Our starting design was a 71-residue minibinder whose two helices lay against a largely helical surface of chorismate mutase from Rhodobacterales. Every structure and binding effect here was computed, not measured.

Target sequence: MASKWKSATTPTHCSNQKDGPLTDHVTRAADILKGHRESIDRLDAILVYTLGERFKHTQAVGKLKAEHDLPPSDPAREANQIARLEDLASRADLDPEFAKNFLNFIITEVIHHHKKHQE

Starting binder: SRRYEIYLEAMRRAYELAFEFARSALREAEEEEEDGGGDDDSSASAIARALLTLTFLVDLIDFVFDYYFFS

Co-folded model of the target and the binder:
Amino acid sequence: MASKWKSATTPTHCSNQKDGPLTDHVTRAADILKGHRESIDRLDAILVYTLGERFKHTQAVGKLKAEHDLPPSDPAREANQIARLEDLASRADLDPEFAKNFLNFIITEVIHHHKKHQE
Amino acid sequence: SRRYEIYLEAMRRAYELAFEFARSALREAEEEEEDGGGDDDSSASAIARALLTLTFLVDLIDFVFDYYFFS
């Protein structure tokens, strides 16, 4: 049988604590802050899981294209992807210099890996 | 084949960098509370911008890798 030792509060006459109302208020604020931080940690885990699932599908699409020698996306799809990227960058207020540096990093990695294993 | 496996490794690293950047931006949004002190729209807006940034980076990775792998 389960034990329920979630202790009840002590009698109220234990009011000789230093700064009782202020100390009690600080303790509750700390508990609330801890709750928010735990929620943020859970959101981080959800993001990692979601990115992992997204990557699995991107891999599957890439495999299909490689196995079936599928053409690259058509011009209409590319235009939609570019428009989506522009919209996301604008709504995120993304620093253009950071975006350029990130793009250059991706291109460099692709070229480096492509070059390293072409032979 | 091996060429595709190598592209996947580079792509995986790019995804990890995008996540780290977004996580850092989320932490900055959380730290902004010491300055403002409100559960106002600016804090929620900063979180939304961090998530939009992550979506942008991942979509960019997908677009660039697809372009270079299949061109």

The binder's first helix ran past target Leu51 and Phe55. Its second set Phe56 and Leu60 among hydrophobic side chains, while its aspartates paired with target Arg54, Lys65 and Arg84. Each candidate carried binder mutations made to the current lead, the best design up to that point.

## Candidate 1: Leu57Met

Leu57, on the second helix, touched target Phe98 and Phe102. Methionine was predicted to boost binding, and this became the current lead. It kept both partners, and binder Leu60 also reached Phe102, so the flexible chain may have fitted these rings better.

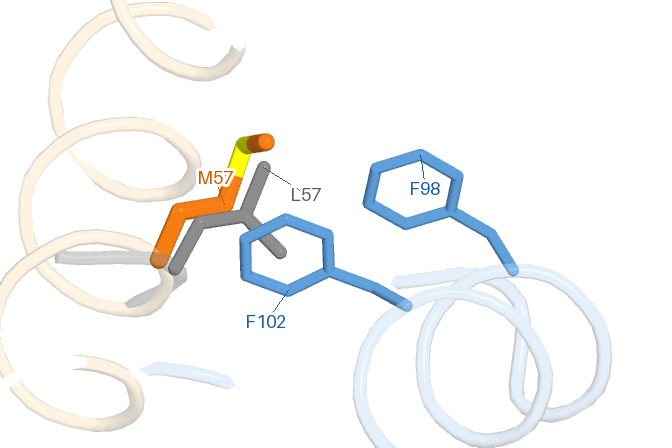
Leu57Met beside target Phe98 and Phe102, with the old side chain gray, the new orange and target residues blue. The close-ups each come from a single predicted structure, whose polar contacts are dashed; some don't hold up in repeat predictions, and the text doesn't count them.

## Candidate 2: Ile6Lys, Arg27Trp, Phe69Trp

Ile6 touched target His113 and His117, Phe69 met Ala66, and Arg27 had no steady partner. Predicted affinity was lower. Lys6 kept only His117, Trp27 found target Ile40, and Trp69 shifted to His114. Binder Arg23 lost its salt bridge to target Asp44, perhaps outweighing the new packing.

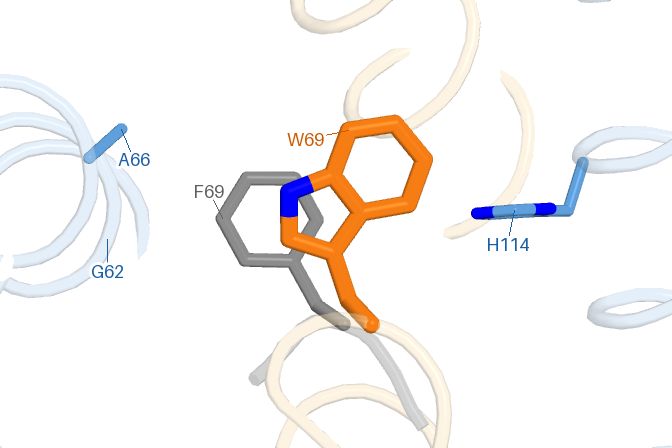
Phe69Trp with target Gly62, Ala66 and His114.

## Candidate 3: Arg2Met, Leu60Tyr, Val64Ala

Arg2 hydrogen-bonded to target His117, while Leu60 sat among target Leu85, Phe102, Leu103 and Ile106, sharing the last with Val64. This was a far poorer predicted binder, with no reliable placement. Tyrosine may have been too bulky for that hydrophobic pocket, though it was not tested alone.

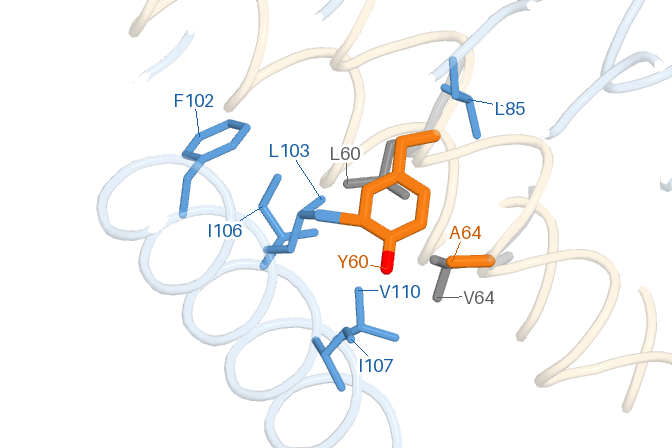
Leu60Tyr and Val64Ala with target Leu85, Phe102, Leu103 and Ile106.

## Candidate 4: Arg49Asp, Asp59Glu, Phe65Tyr

Asp59 bridged target Arg54 and Arg84, Arg49 touched Ala92, and Phe65 met Ile106 and Val110. The mutations were expected to reduce affinity sharply. Glu59 kept Arg84 and touched target Leu88 but lost Arg54, while Asp49 and Tyr65 only grazed the surface. Pairing both arginines may depend on length as well as charge.

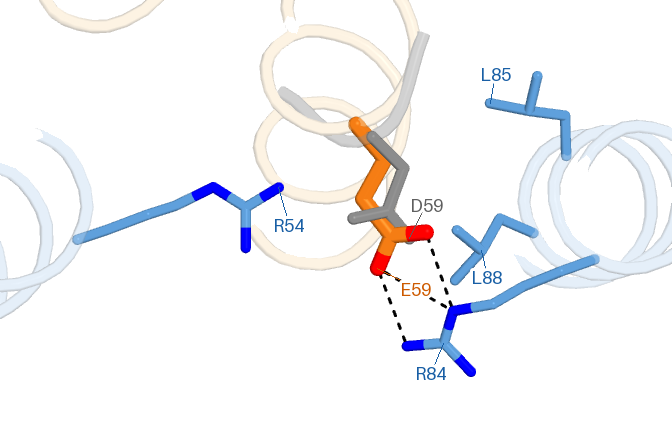
Asp59Glu with target Arg54, Arg84 and Leu88.

## Candidate 5: Glu30Ser, Met57Leu, Asp59Phe

Glu30 touched target Ile40, Met57 the two phenylalanines, and Asp59 the two arginines. Predicted affinity was far lower, and the binding geometry became uncertain. Besides undoing the methionine gain, this removed the charge between those arginines, a plausible cost.

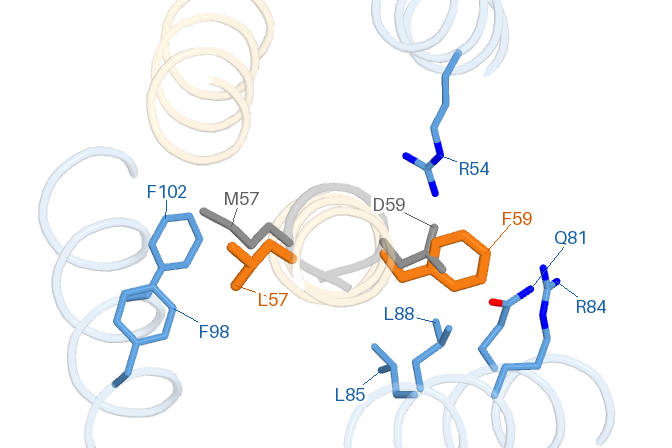
Asp59Phe and Met57Leu with target Arg54, Arg84, Phe98 and Phe102.

## Candidate 6: Phe65Ile

Phe65 rested against target Ile106 and Val110. Predicted affinity hardly moved, so the current lead stayed. Isoleucine held the same partners, suggesting that this patch did not require a ring.

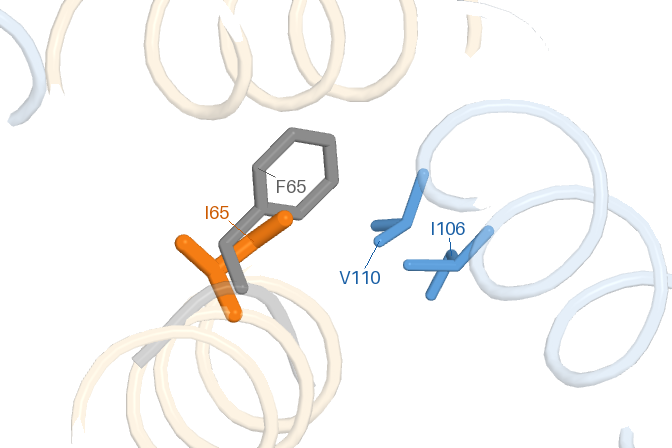
Phe65Ile with target Ile106 and Val110.

## Candidate 7: Arg13Gln, Phe19Ile, Phe56Ile

Arg13 engaged target Glu109 and His113. Phe19 covered target Leu47, Val48 and Leu51, and Phe56 a cluster including Leu85, Leu88 and Leu94. The set was predicted to diminish binding greatly, and no convincing complex emerged. Underfilled hydrophobic sites or the lost charge could have been responsible.

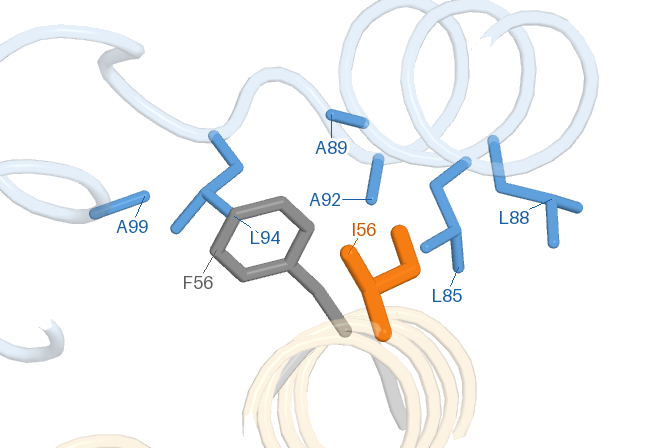
Phe56Ile with target Leu85, Leu88 and Leu94.

## Candidate 8: Leu8Ile, Tyr15Phe, Leu60Phe

Leu8 touched target Gln59, Tyr15 lay against Phe55 and hydrogen-bonded to Arg54, and Leu60 occupied its hydrophobic pocket. The result was a much poorer predicted binder that could not be placed reliably. A ring at binder position 60 was again suspect, but so was losing Tyr15's hydroxyl.

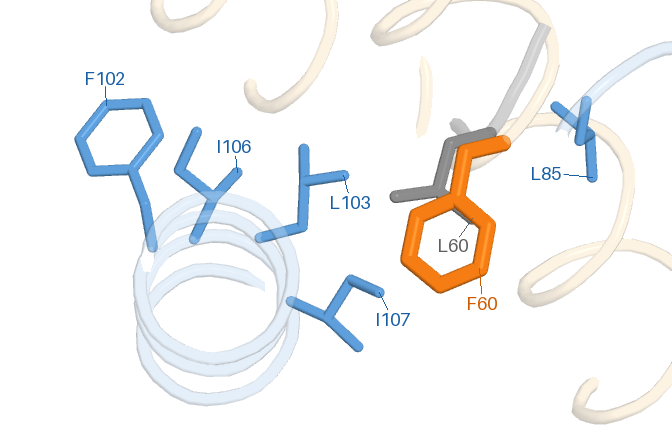
Leu60Phe with target Leu85, Phe102, Leu103 and Ile106.

## Candidate 9: Tyr7Trp, Val58Leu, Phe65Ile

Tyr7 lacked a steady partner, Val58 touched target Arg54, and Phe65 met Ile106 and Val110. Predicted affinity was higher, and all three mutations entered the current lead. Trp7 reached target Thr58, Gln59 and Gly62, while Leu58 added target Leu51 and a backbone hydrogen bond with Arg54. Since Phe65Ile alone had been neutral, the two enlarged side chains probably supplied the gain.

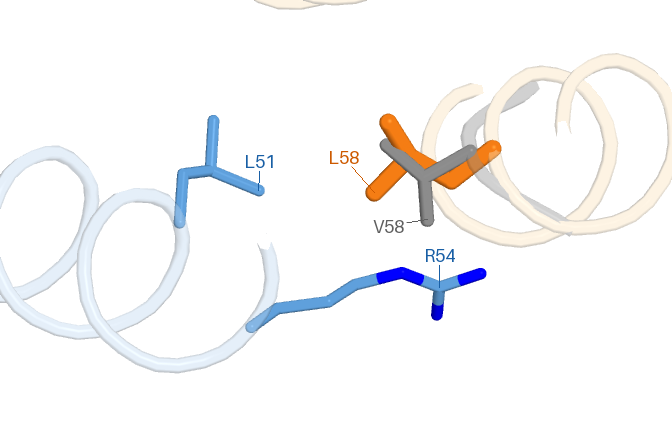
Val58Leu with target Leu51 and Arg54.

## Candidate 10: Leu8Glu

Leu8 now touched target Phe55 and Gln59. Glutamate left predicted binding about level and was not kept. It traded that packing for a hydrogen bond to Gln59, apparently an even exchange.

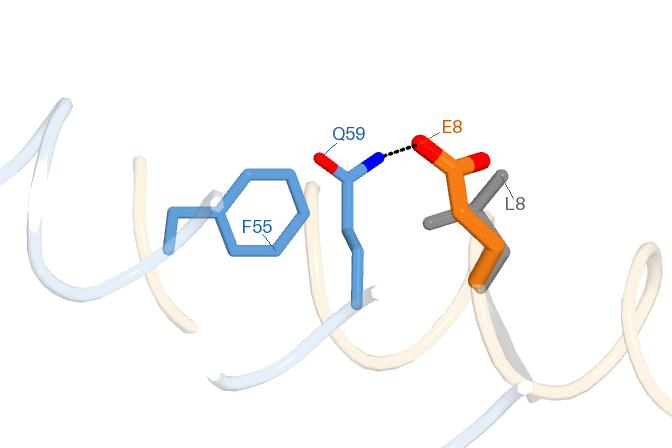
Leu8Glu with target Phe55 and Gln59.

## Candidate 11: Ile6Ala, Leu17Val, Ala25Arg

Ile6 lay against target His113 and His117, Leu17 touched Phe105, and Ala25 made no lasting contact. These mutations were expected to enhance affinity and joined the current lead. Ala6 kept His117, Val17 kept Phe105, and Arg25 stayed free. Binder Glu9 gained hydrogen bonds to both histidines and a salt bridge to target Lys116, possibly because alanine left it room.

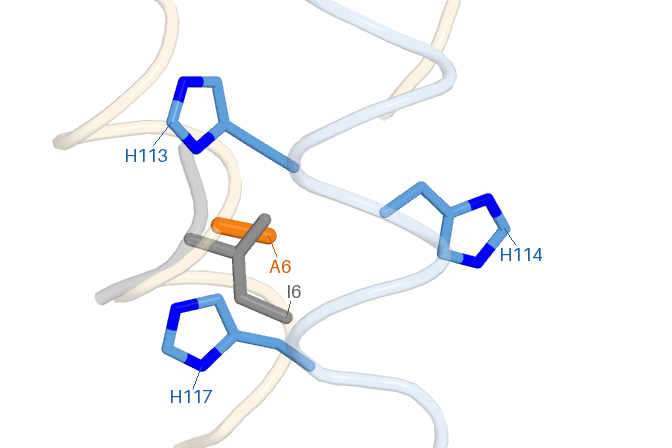
Ile6Ala with target His113, His114 and His117.

## Candidate 12: Met11Leu, Arg27Val, Glu31Met

Met11 touched target Phe55, Arg27 now paired with Asp44, and Glu31 had no regular partner. This proved a poorer predicted binder. Leu11 added target Thr58, Val27 met Ile40, and Met31 reached His36 and Ile40. That packing may not have repaid the lost salt bridge.

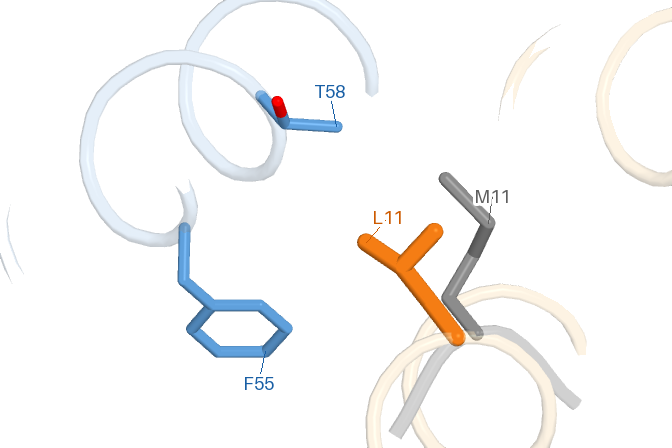
Met11Leu with target Phe55 and Thr58.

## Candidate 13: Ala14Phe, Ala22Met, Ser71Trp

The three small residues only brushed target Phe105, Leu47 and Pro72, respectively. Enlarging them was predicted to diminish binding severely. Each made more contact, with Phe14 reaching target Phe105, Ile106 and Glu109, but binder Glu9 lost its bonds to His113 and Lys116. The bulk may have nudged the first helix away.

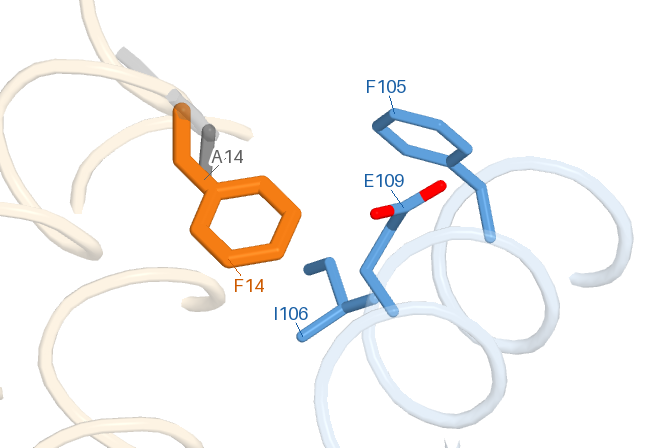
Ala14Phe with target Phe105, Ile106 and Glu109.

## Candidate 14: Phe70Trp

Near the binder's end, Phe70 touched target Gly62, Lys65 and Ala66. Predicted affinity was similar, and the current lead stood. Tryptophan retained the latter two partners, so either ring seemed adequate.

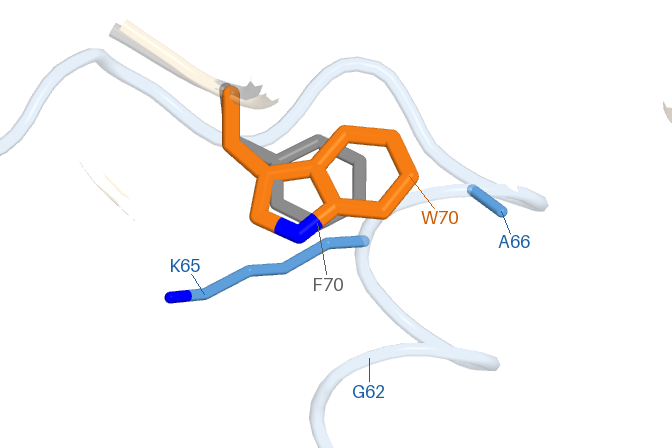
Phe70Trp with target Gly62, Lys65 and Ala66.

## Candidate 15: Arg49Trp, Ile61Tyr, Phe63Tyr

Arg49 touched target Ala92, Ile61 met Phe102 and Ile106, and Phe63 lay along Glu78, Gln81 and Ile82. Predicted affinity was much lower, with no trustworthy arrangement of the pair. Crowding or buried hydroxyls might explain it, but no single mutation could be blamed.

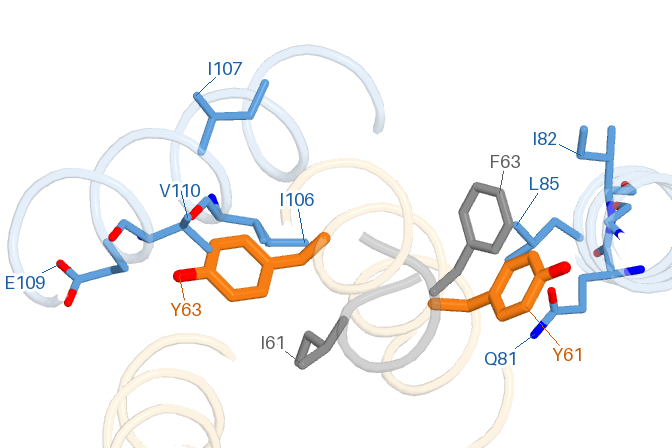
Phe63Tyr and Ile61Tyr, laid onto the earlier design's pose, with target Gln81, Ile82 and Ile106.

## Candidate 16: Phe21Glu, Asp66Glu, Phe70Tyr

Phe21 touched target Phe98, Asp66 formed a salt bridge with Lys65, and Phe70 rested beside that lysine. The combination was expected to reduce affinity greatly and left the binder's position unresolved. Putting a charge against Phe98 was one likely penalty.

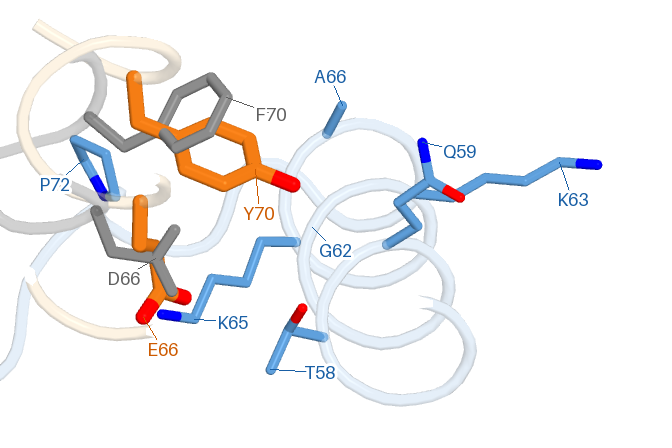
Phe70Tyr and Asp66Glu with target Gly62, Lys65 and Ala66.

## Candidate 17: Asp66Tyr

Here only Asp66, the partner of target Lys65, changed. Predicted affinity was far lower. Tyrosine still touched and hydrogen-bonded to the lysine but could not pair with its charge, and binder Glu9 lost its bridge to target Lys116. Charge pairing appeared to matter more than contact alone.

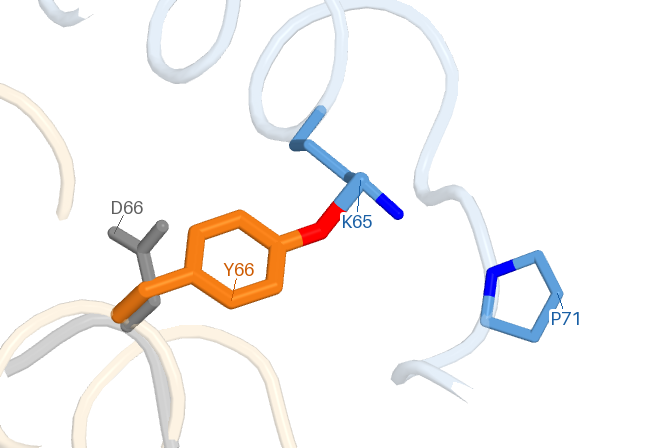
Asp66Tyr with target Lys65 and Pro71.

## Candidate 18: Glu34Gln

Glu34, late in the first helix, had no steady contact. Glutamine made little difference to predicted binding and was not adopted. It reached target Leu33, probably too peripheral a contact to matter.

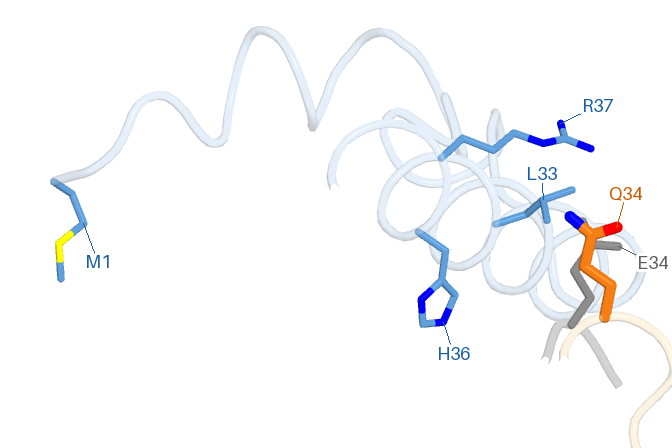
Glu34Gln with target Leu33, His36 and Arg37.

## What the target wanted

The best design was candidate 11, a far better predicted binder than the start, with a confidently modelled interface. It carried Ile6Ala, Tyr7Trp, Leu17Val, Ala25Arg, Leu57Met, Val58Leu and Phe65Ile.

Final binder: SRRYEAWLEAMRRAYEVAFEFARSRLREAEEEEEDGGGDDDSSASAIARALLTLTFMLDLIDFVIDYYFFS

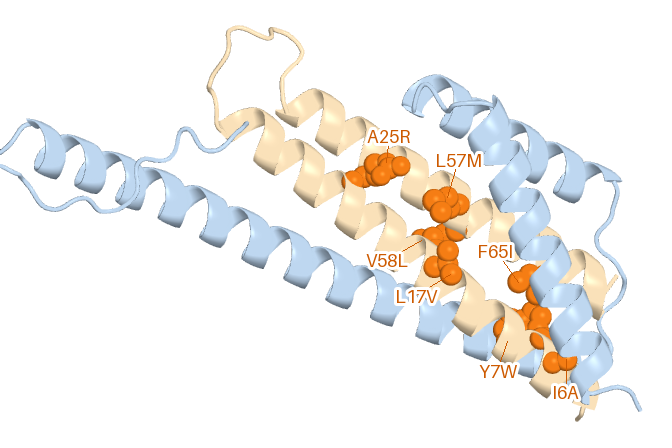
The final complex, with the target pale blue, the binder pale orange and side chains changed from the start as orange spheres.

The predictions favored a closely fitted hydrophobic face on the binder: Phe19, Phe21, Phe56, Met57, Leu58, Leu60 and Ile61, with only methionine's benefit shown in isolation. Beside it, they favored short acids at binder positions 59 and 66, facing target Arg54, Arg84 and Lys65. On the first helix, the preferred combination had tryptophan at 7, small residues at 6 and 14, Glu9 reaching target Lys116, and an arginine for target Asp44.

Binder positions 8, 34, 65 and 70 each tolerated a single swap. The predictions argued most directly against replacing Asp66's charge with a neutral ring and, less certainly because mutations came in groups, against rings at 60 or 61 and against trading salt bridges for extra packing.